# Swapping side chains in a minibinder against an M67 family peptidase

A proline sits between two tyrosines in a loop of the target, an M67 family peptidase from a Nitrososphaeria archaeon. Its partner here is an 88-residue minibinder, whose starting version has no reliably predicted position on the target. Every structure and binding outcome below comes from computation rather than measurement.

Target sequence: MVLKIKNEDLKKIINHCLESSPEECCGLLIGKKIQHEVIIERVKITKNIYPYDKRVGYVVDPLEYLEAEKEAEKEGLEVVGVYHSHIGSQPSPSMRDLEQAIPGYIYLILSVSYNLTFRAWIIEEEKKTFREEKIEII

Starting binder: FKVKLSLDGYELEIEFPDDTPDEEVFEELEEKFLELAEETGNKKWRRYAEVVRKVAKHPELMEGFRVILKNNKSLEKQFKLLASAFNR

Backbone model:
């Protein structure tokens, strides 16, 4: 499966995560799934309302999530994934990310450290494995 | 208002008077989830009880969650997202 995202949307995500550092940032990926592709039509920046140390965790604002779902539905789209950052660690999902996972969602993880790197992941319906997905910038 | 929630094939519906204080709503939900955990043997209900208890203690979460309790379409997804964040 391939994640397709516009350069301008990817820049928006990167800037959000850099501005939020050293706190983790998060947001929503809105688009559609067609066969073997996940196409991001837009990005919604959200607040990280994790009630503990935000340098090591995130929670997407429930109101912003609800609004994003309602808006996407009106456009014939859906929330197809979540992005968030790791501060100083790899852009790979943790066991906690697996426990938070919604089956079929894309998880775009950005690592903010010496360099900024990112990887896209999907959690399969069985919820026991992560699979890395290719990112195609369009 | 009504709170409707499903988990692993079990459906829960609880009705509250519109003027029920939020703390009482959260307390009753917590109690009900703990009952369901014991009644069904499904520990996921206990995780939902923990979500409600922690939301009630954190104003940033409480304000948003009060609105979500009245919108049942997203409620199950919200509980899944929060349960993972709180069960460590």
């Amino acid at each position: 499966m391939v994640l397709k995202i516009k350069n301008e949307d990817l820049k928006k995500i990167i800037n959000h995560c850099l501005e939020s550092s050293p706190e983790e940032c998060c947001g929503l990926l809105i688009g559609k799934k067609i066969q073997h592709e996940v196409i991001i039509e837009r990005v919604k920046i959200t607040k990280n309302i994790y009630p503990y140390d935000k340098r090591v965790g995130y929670v997407v604002d429930p109101l912003e999530y609800l609004e994003a779902e309602k808006e996407a539905e009106k456009e014939g789209l859906e929330v197809v994934g979540v992005y968030h950052s790791h501060i100083g660690s790899q852009p790979s999902p943790s066991m906690r990310d697996l426990e938070q996972a919604i089956p079929g969602y894309i998880y775009l993880i950005l690592s903010v450290s010496y360099n900024l790197t990112f990887r896209a992941w999907i959690i399969e319906e069985e919820k026991k494995t992560f699979r890395e997905e290719k990112i195609e910038i369009i | 208002f009504k709170v409707k929630l499903s988990l692993d094939g079990y459906e829960l519906e609880i009705e509250f008077p519109d003027d029920t204080p939020d703390e009482e709503v959260f307390e009753e939900l917590e109690e009900k989830f703990l009952e369901l955990a014991e009644e069904t043997g499904n520990k996921k209900w206990r995780r939902y009880a923990e979500v409600v208890r922690k939301v009630a203690k954190h104003p940033e979460l409480m304000e948003g969650f009060r609105v979500i309790l009245k919108n049942n379409k997203s409620l199950e997804k919200q509980f899944k997202l929060l349960a993972s964040a709180f069960n460590r």

## Q78Y

The prediction for Q78Y is greatly improved binding to the target. With glutamine at this position in its fourth helix, the binder has no settled pose. The tyrosine hydrogen-bonds to the backbone of target V60 and rests against target P62 and Y65. A ring that covers nonpolar surface while its hydroxyl finds a fixed partner plausibly anchors the helix. This mutant becomes the working design.

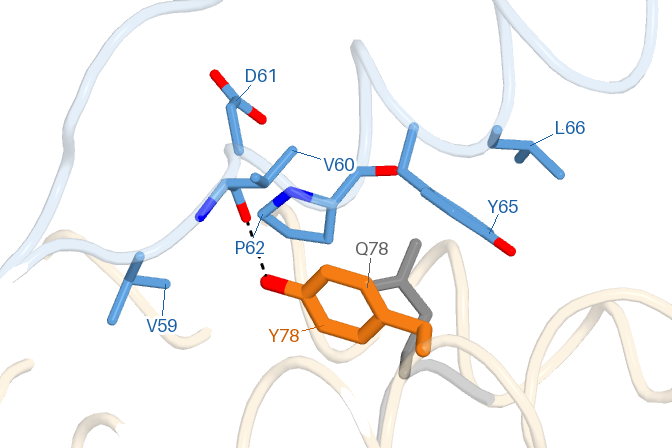
Q78Y near target V60, P62 and Y65, with the old side chain in gray, the new one in orange and target residues in blue. Here and below, any dashes link polar atoms that lie close in one sampled model; some don't hold up in repeat predictions, and the text doesn't count them.

## K77F

The predicted affinity conferred by K77F trails that of the working design. The lysine, also in the fourth helix, lies against target Y105, and phenylalanine adds target Y65 and I102. Binder R88 gains target Y58, but binder L81 loses Y65. The new ring may displace a well-placed neighbor, so the lysine stays.

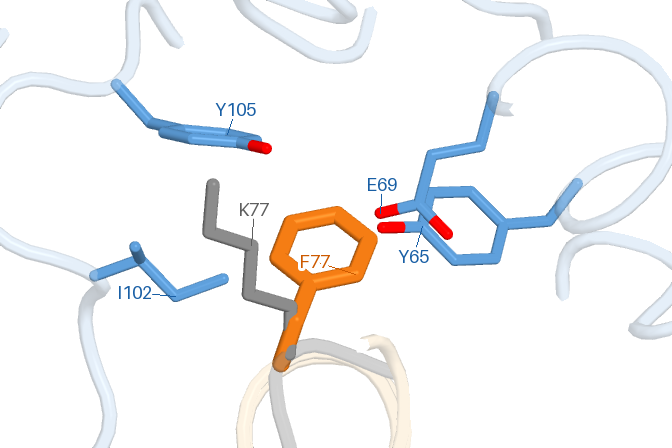
K77F among target Y65, I102 and Y105.

## S6R

With S6R, the binder's computed affinity falls. Neither serine nor arginine makes a lasting contact with the target from this spot in the first strand, so the contacts do not explain the loss. The swap is dropped.

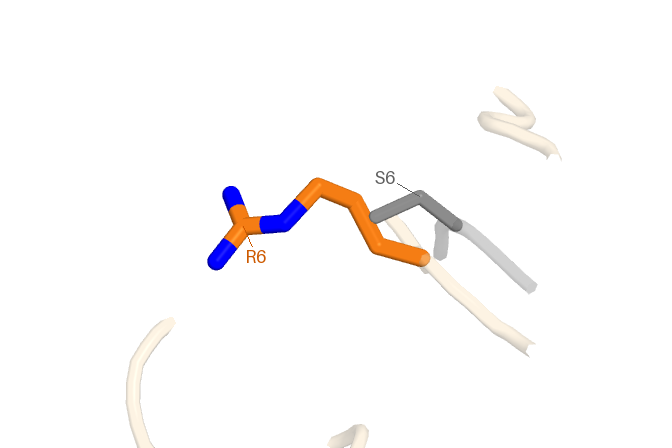
S6R, with no target residue near enough to be drawn.

## R88Q

Between the working design and the R88Q mutant, the better predicted binder is the mutant. The arginine at the binder's tail hydrogen-bonds to the backbone of target V56, whereas glutamine only grazes target R96. Binder K77 also gains contact with target I102. Removing a positive charge near R96 may be worth more than the lost bond. R88Q is carried forward.

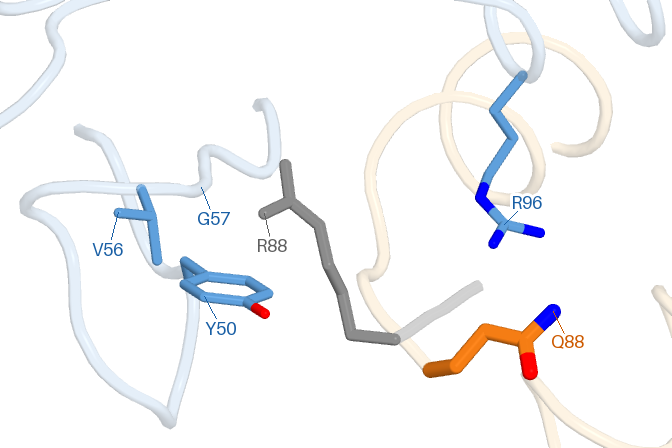
R88Q near target Y50, V56 and R96.

## Y48Q

For Y48Q, the calculation gives severely impaired binding. The tyrosine, in the binder's second helix, just brushes target Q100, and glutamine forms a hydrogen bond to it. Binder R47 gains a salt bridge with target E99, while binder L81 shifts from target I102 to V60. These contacts hardly account for so large a loss; perhaps the ring supports the binder's own fold. Y48 is retained.

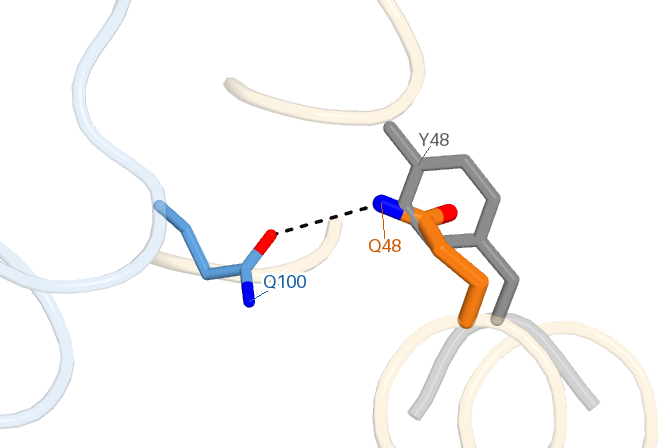
Y48Q beside target Q100.

## R47D

The affinity expected from R47D is below that of the working design. The arginine, in the second helix, leans on target R96 despite their like charges. Aspartate hydrogen-bonds to target Q100 but sits near target E99, exchanging one repulsion for another. Binder F65, I68 and L81 also lose contact with target P62, L66 and V82, respectively. Charge reversal seems to offer little where the target presents both signs, and the arginine remains.

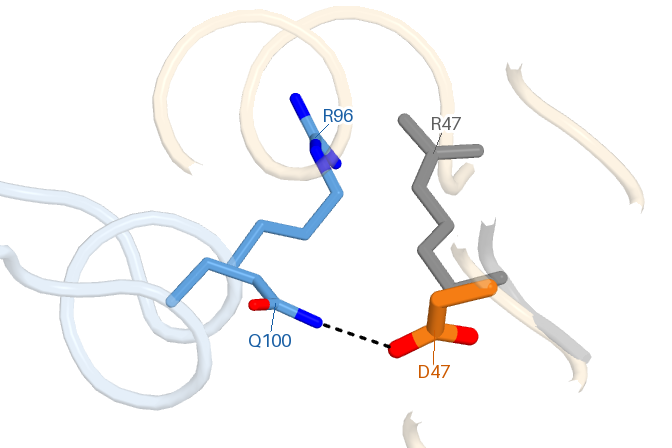
R47D near target R96 and Q100.

## K80R

After K80R, predicted affinity holds about steady. Both side chains reach from the fourth helix to target I102, and arginine adds hydrogen bonds to the backbone of target Q100 and A101. Such bonds may do little more than replace those made with water. The working design is unchanged.

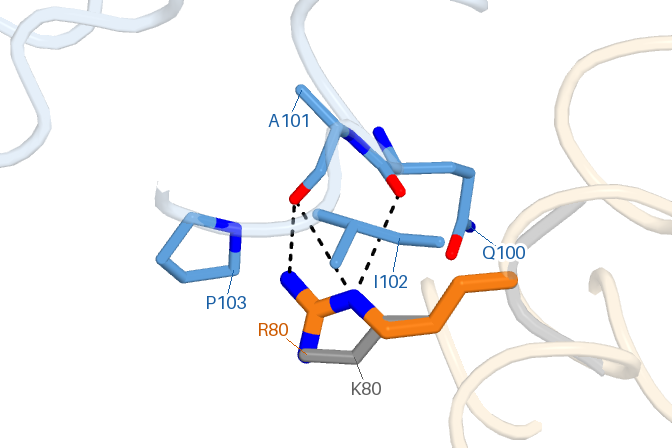
K80R alongside target Q100, A101 and I102.

## R47D and I68L

Of the working design and the mutant with R47D and I68L, the working design is predicted to bind far better. D47 again gives up target R96 and bonds to target Q100. In the third helix, isoleucine 68 touches target P62 and L66, but leucine keeps only P62. Binder F65 loses target P62 and binder A85 loses target V59, although binder N87 gains target R96.

The drop is steeper than with R47D alone, suggesting that leucine's different branching adds a cost, at least in this pairing. Neither swap is kept.

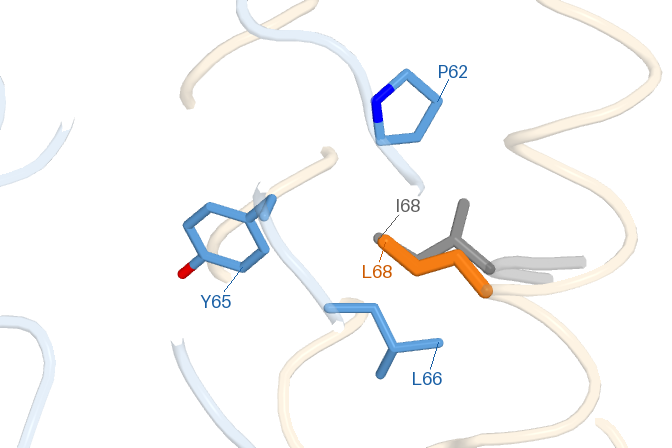
I68L near target P62, Y65 and L66.

## K80R and A85G

The modelled result of K80R with A85G is improved binding. R80 keeps the lysine's contact with target I102, lies along target Q100 and bonds to the backbone of target A101. At the end of the fourth helix, alanine 85 touches target Y58 and V59, whereas glycine makes a backbone-to-backbone hydrogen bond with Y58. Binder S84 and N87 gain hydrogen bonds to target R96, N87 meets target V56, and binder R47 comes away from R96.

Since K80R alone changes little, the comparison points to the glycine, possibly in concert with R80. Losing a methyl group probably lets the two main chains approach. Both swaps enter the working design.

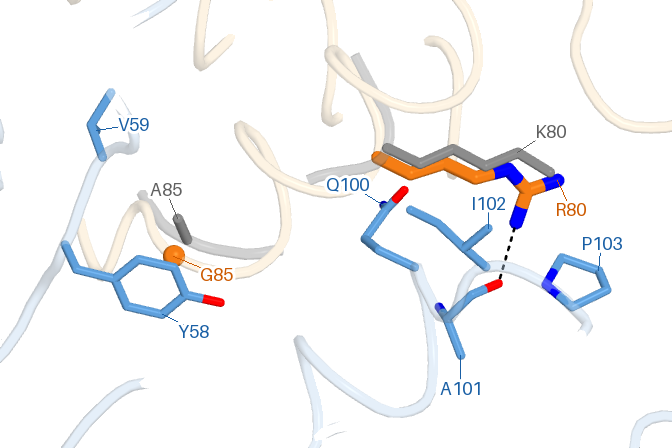
K80R and A85G with target Y58, V59, Q100, A101 and I102.

## G85A and F86S

The computed affinity with G85A and F86S falls far short of the working design's. Alanine again touches target Y58 in place of the backbone bond. F86, in the loop after the fourth helix, nestles among target Y50, P51, Y52 and V59, and its backbone bonds to target R96. Serine holds none of these contacts. Binder S84 also loses its bonds to target R96 and D97, and binder R80 leaves target Q100.

Restoring alanine should only undo the preceding gain, so removing the ring probably deepens the loss. Both swaps are rejected.

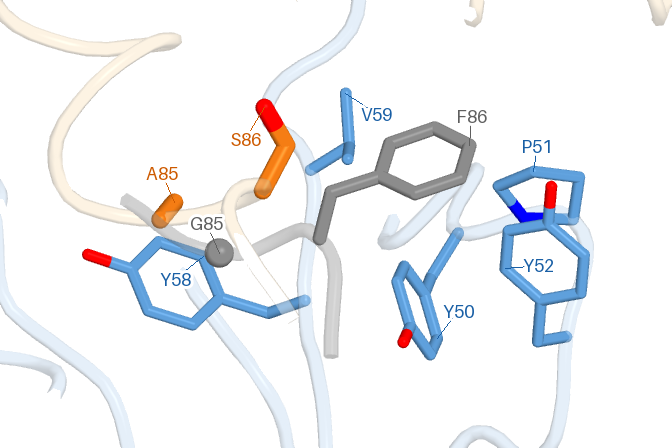
G85A and F86S facing target Y50, P51, Y52, Y58 and V59.

## K44R and F86L

When the binder takes K44R and F86L, its predicted affinity falls sharply. In the second helix, lysine 44 skims target E99 and Q100, while arginine bonds to the E99 backbone. Leucine 86 keeps target Y50, P51 and V59 but loses Y52 and the bond to target R96.

Binder R47 gains contacts with target E99 and Q100, but the fourth helix is disturbed: R80 leaves target Q100, L81 trades target I102 for V60, and G85 loses its bond to target Y58. This mutant cannot separate the two swaps, and neither is adopted.

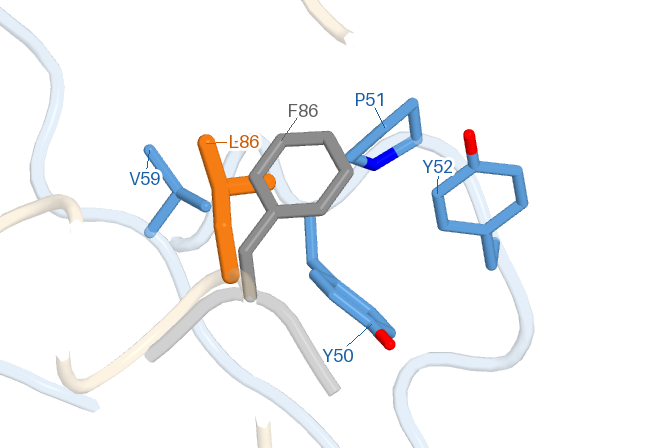
F86L beside target Y50, P51, Y52 and V59.

## F86L

Set against the F86L mutant, the working design is by far the better predicted binder. Leucine again misses target Y52 and the bond to target R96. Binder F65, R80 and S84 lose their links to target P62, Q100 and R96, respectively, despite a new salt bridge from binder R47 to target E99.

This swap therefore suffices for a large loss. Leucine is hydrophobic, but it apparently lacks the broad, flat face needed to span the proline and both tyrosines. F86 stays.

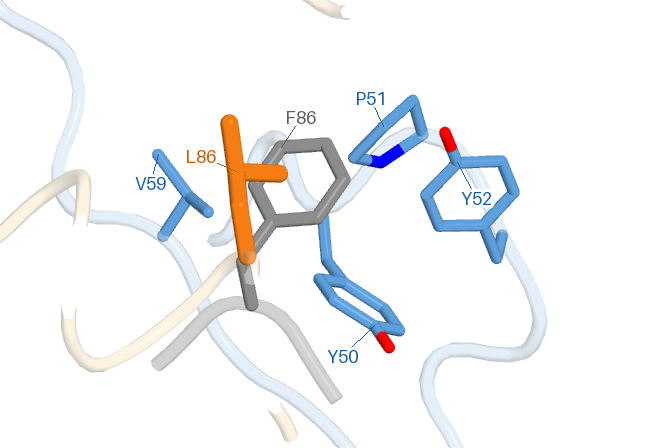
F86L on its own, near target Y50, P51, Y52 and V59.

## S74E

The forecast for S74E is greatly impaired binding. The serine, at the start of the fourth helix, hydrogen-bonds to target E69. With glutamate, the binder no longer has a dependable pose. A longer, negative side chain facing another carboxylate is the likely cause, and the swap is discarded.

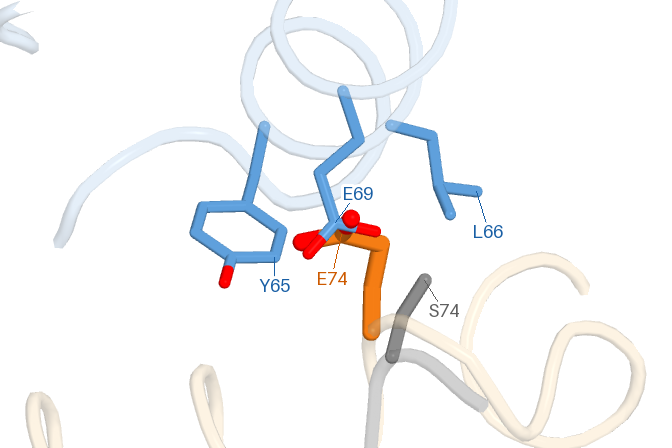
S74E laid onto the earlier design's pose, near target Y65, L66 and E69.

## N71H and S74T

The predicted affinity conferred by N71H and S74T roughly equals that of the working design. In the loop before the fourth helix, histidine keeps the asparagine's contact with target L66 and adds a hydrogen bond to target K70. Threonine preserves the bond to target E69 and also touches target Y65 and L66, while binder I68 loses L66. A small hydroxyl side chain appears to suit position 74, though the two swaps could offset each other. The working design stands.

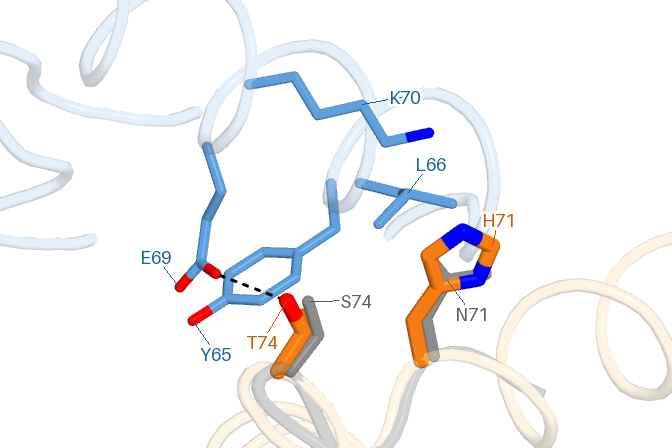
N71H and S74T with target Y65, L66, E69 and K70.

## L61S

Under L61S, modelled affinity declines. The leucine, in the third helix, covers target I49 and P51, while serine makes no lasting contact. Binder H58 loses its hydrogen bond to target Y52, although binder K54 gains one. Binder S84 and N87 lose bonds to target R96, which binder R47 now touches. Serine is probably too small and polar for this nonpolar patch, so the leucine is kept.

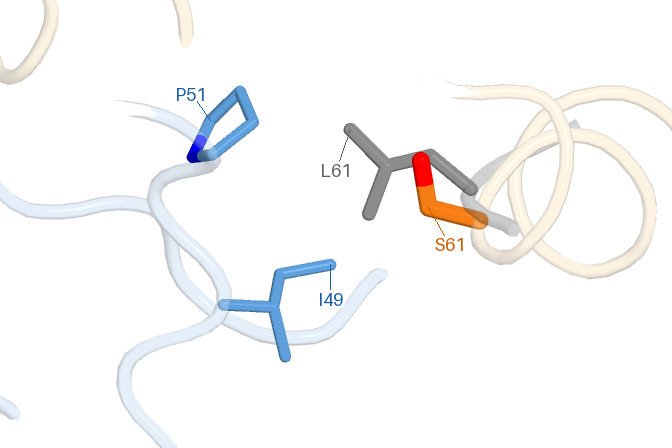
L61S opposite target I49 and P51.

## F65L and F86Y

Of the working design and the mutant with F65L and F86Y, the working design is expected to bind much better. Phenylalanine 65, in the third helix, rests on target P62, which leucine scarcely reaches. Tyrosine 86 retains contact with target Y50, P51, Y52 and V59 but lacks the backbone bond to target R96. Thinner coverage of P62, a poorly accommodated hydroxyl, or both could be responsible. Neither swap is carried forward.

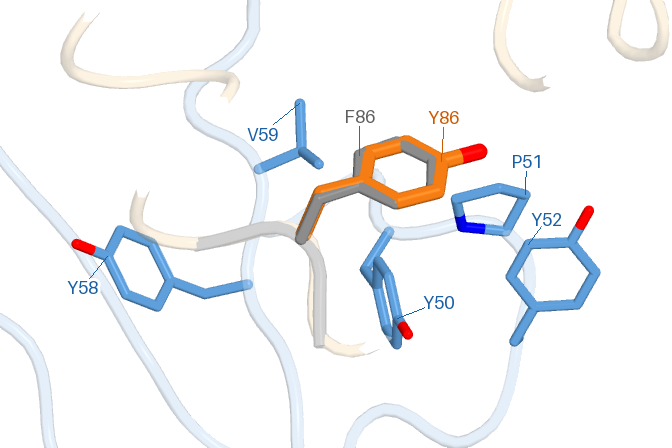
F86Y among target Y50, P51, Y52, Y58 and V59.

## The resulting design

The best design overall carries Q78Y, K80R, A85G and R88Q. It has a confidently modelled interface and is predicted to bind far better than the starting binder.

Final sequence: FKVKLSLDGYELEIEFPDDTPDEEVFEELEEKFLELAEETGNKKWRRYAEVVRKVAKHPELMEGFRVILKNNKSLEKYFRLLASGFNQ

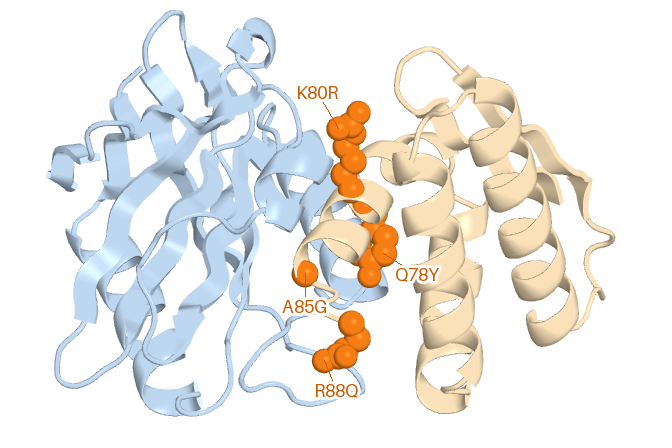
The whole final complex, with the target in pale blue, the binder in pale orange and side chains that differ from the start as orange spheres.

## What this target wants from a binder

The predictions favor an interface built around the binder's fourth helix and the loop after it. They favor tyrosine at 78, bonded to the target V60 backbone beside P62 and Y65, and phenylalanine at 86, spanning target Y50, P51, Y52 and V59. Between these rings, glycine at 85, tested alongside R80, appears to let the backbone meet target Y58.

Around that core, the predictions prefer a small hydroxyl side chain at 74 facing target E69, leucine at 61 over target I49 and P51, and glutamine rather than arginine at 88. Lysine or arginine serves at 80. Binder F65 and I68 cover target P62, though neither is swapped alone.

The predictions argue against glutamate at 74, aspartate at 47, phenylalanine at 77 and smaller side chains at 61 or 86. They also favor keeping binder S6 and Y48, whose value the target contacts do not explain. Throughout, an added hydrogen bond or salt bridge is a poor guide to predicted affinity unless the surrounding fit survives.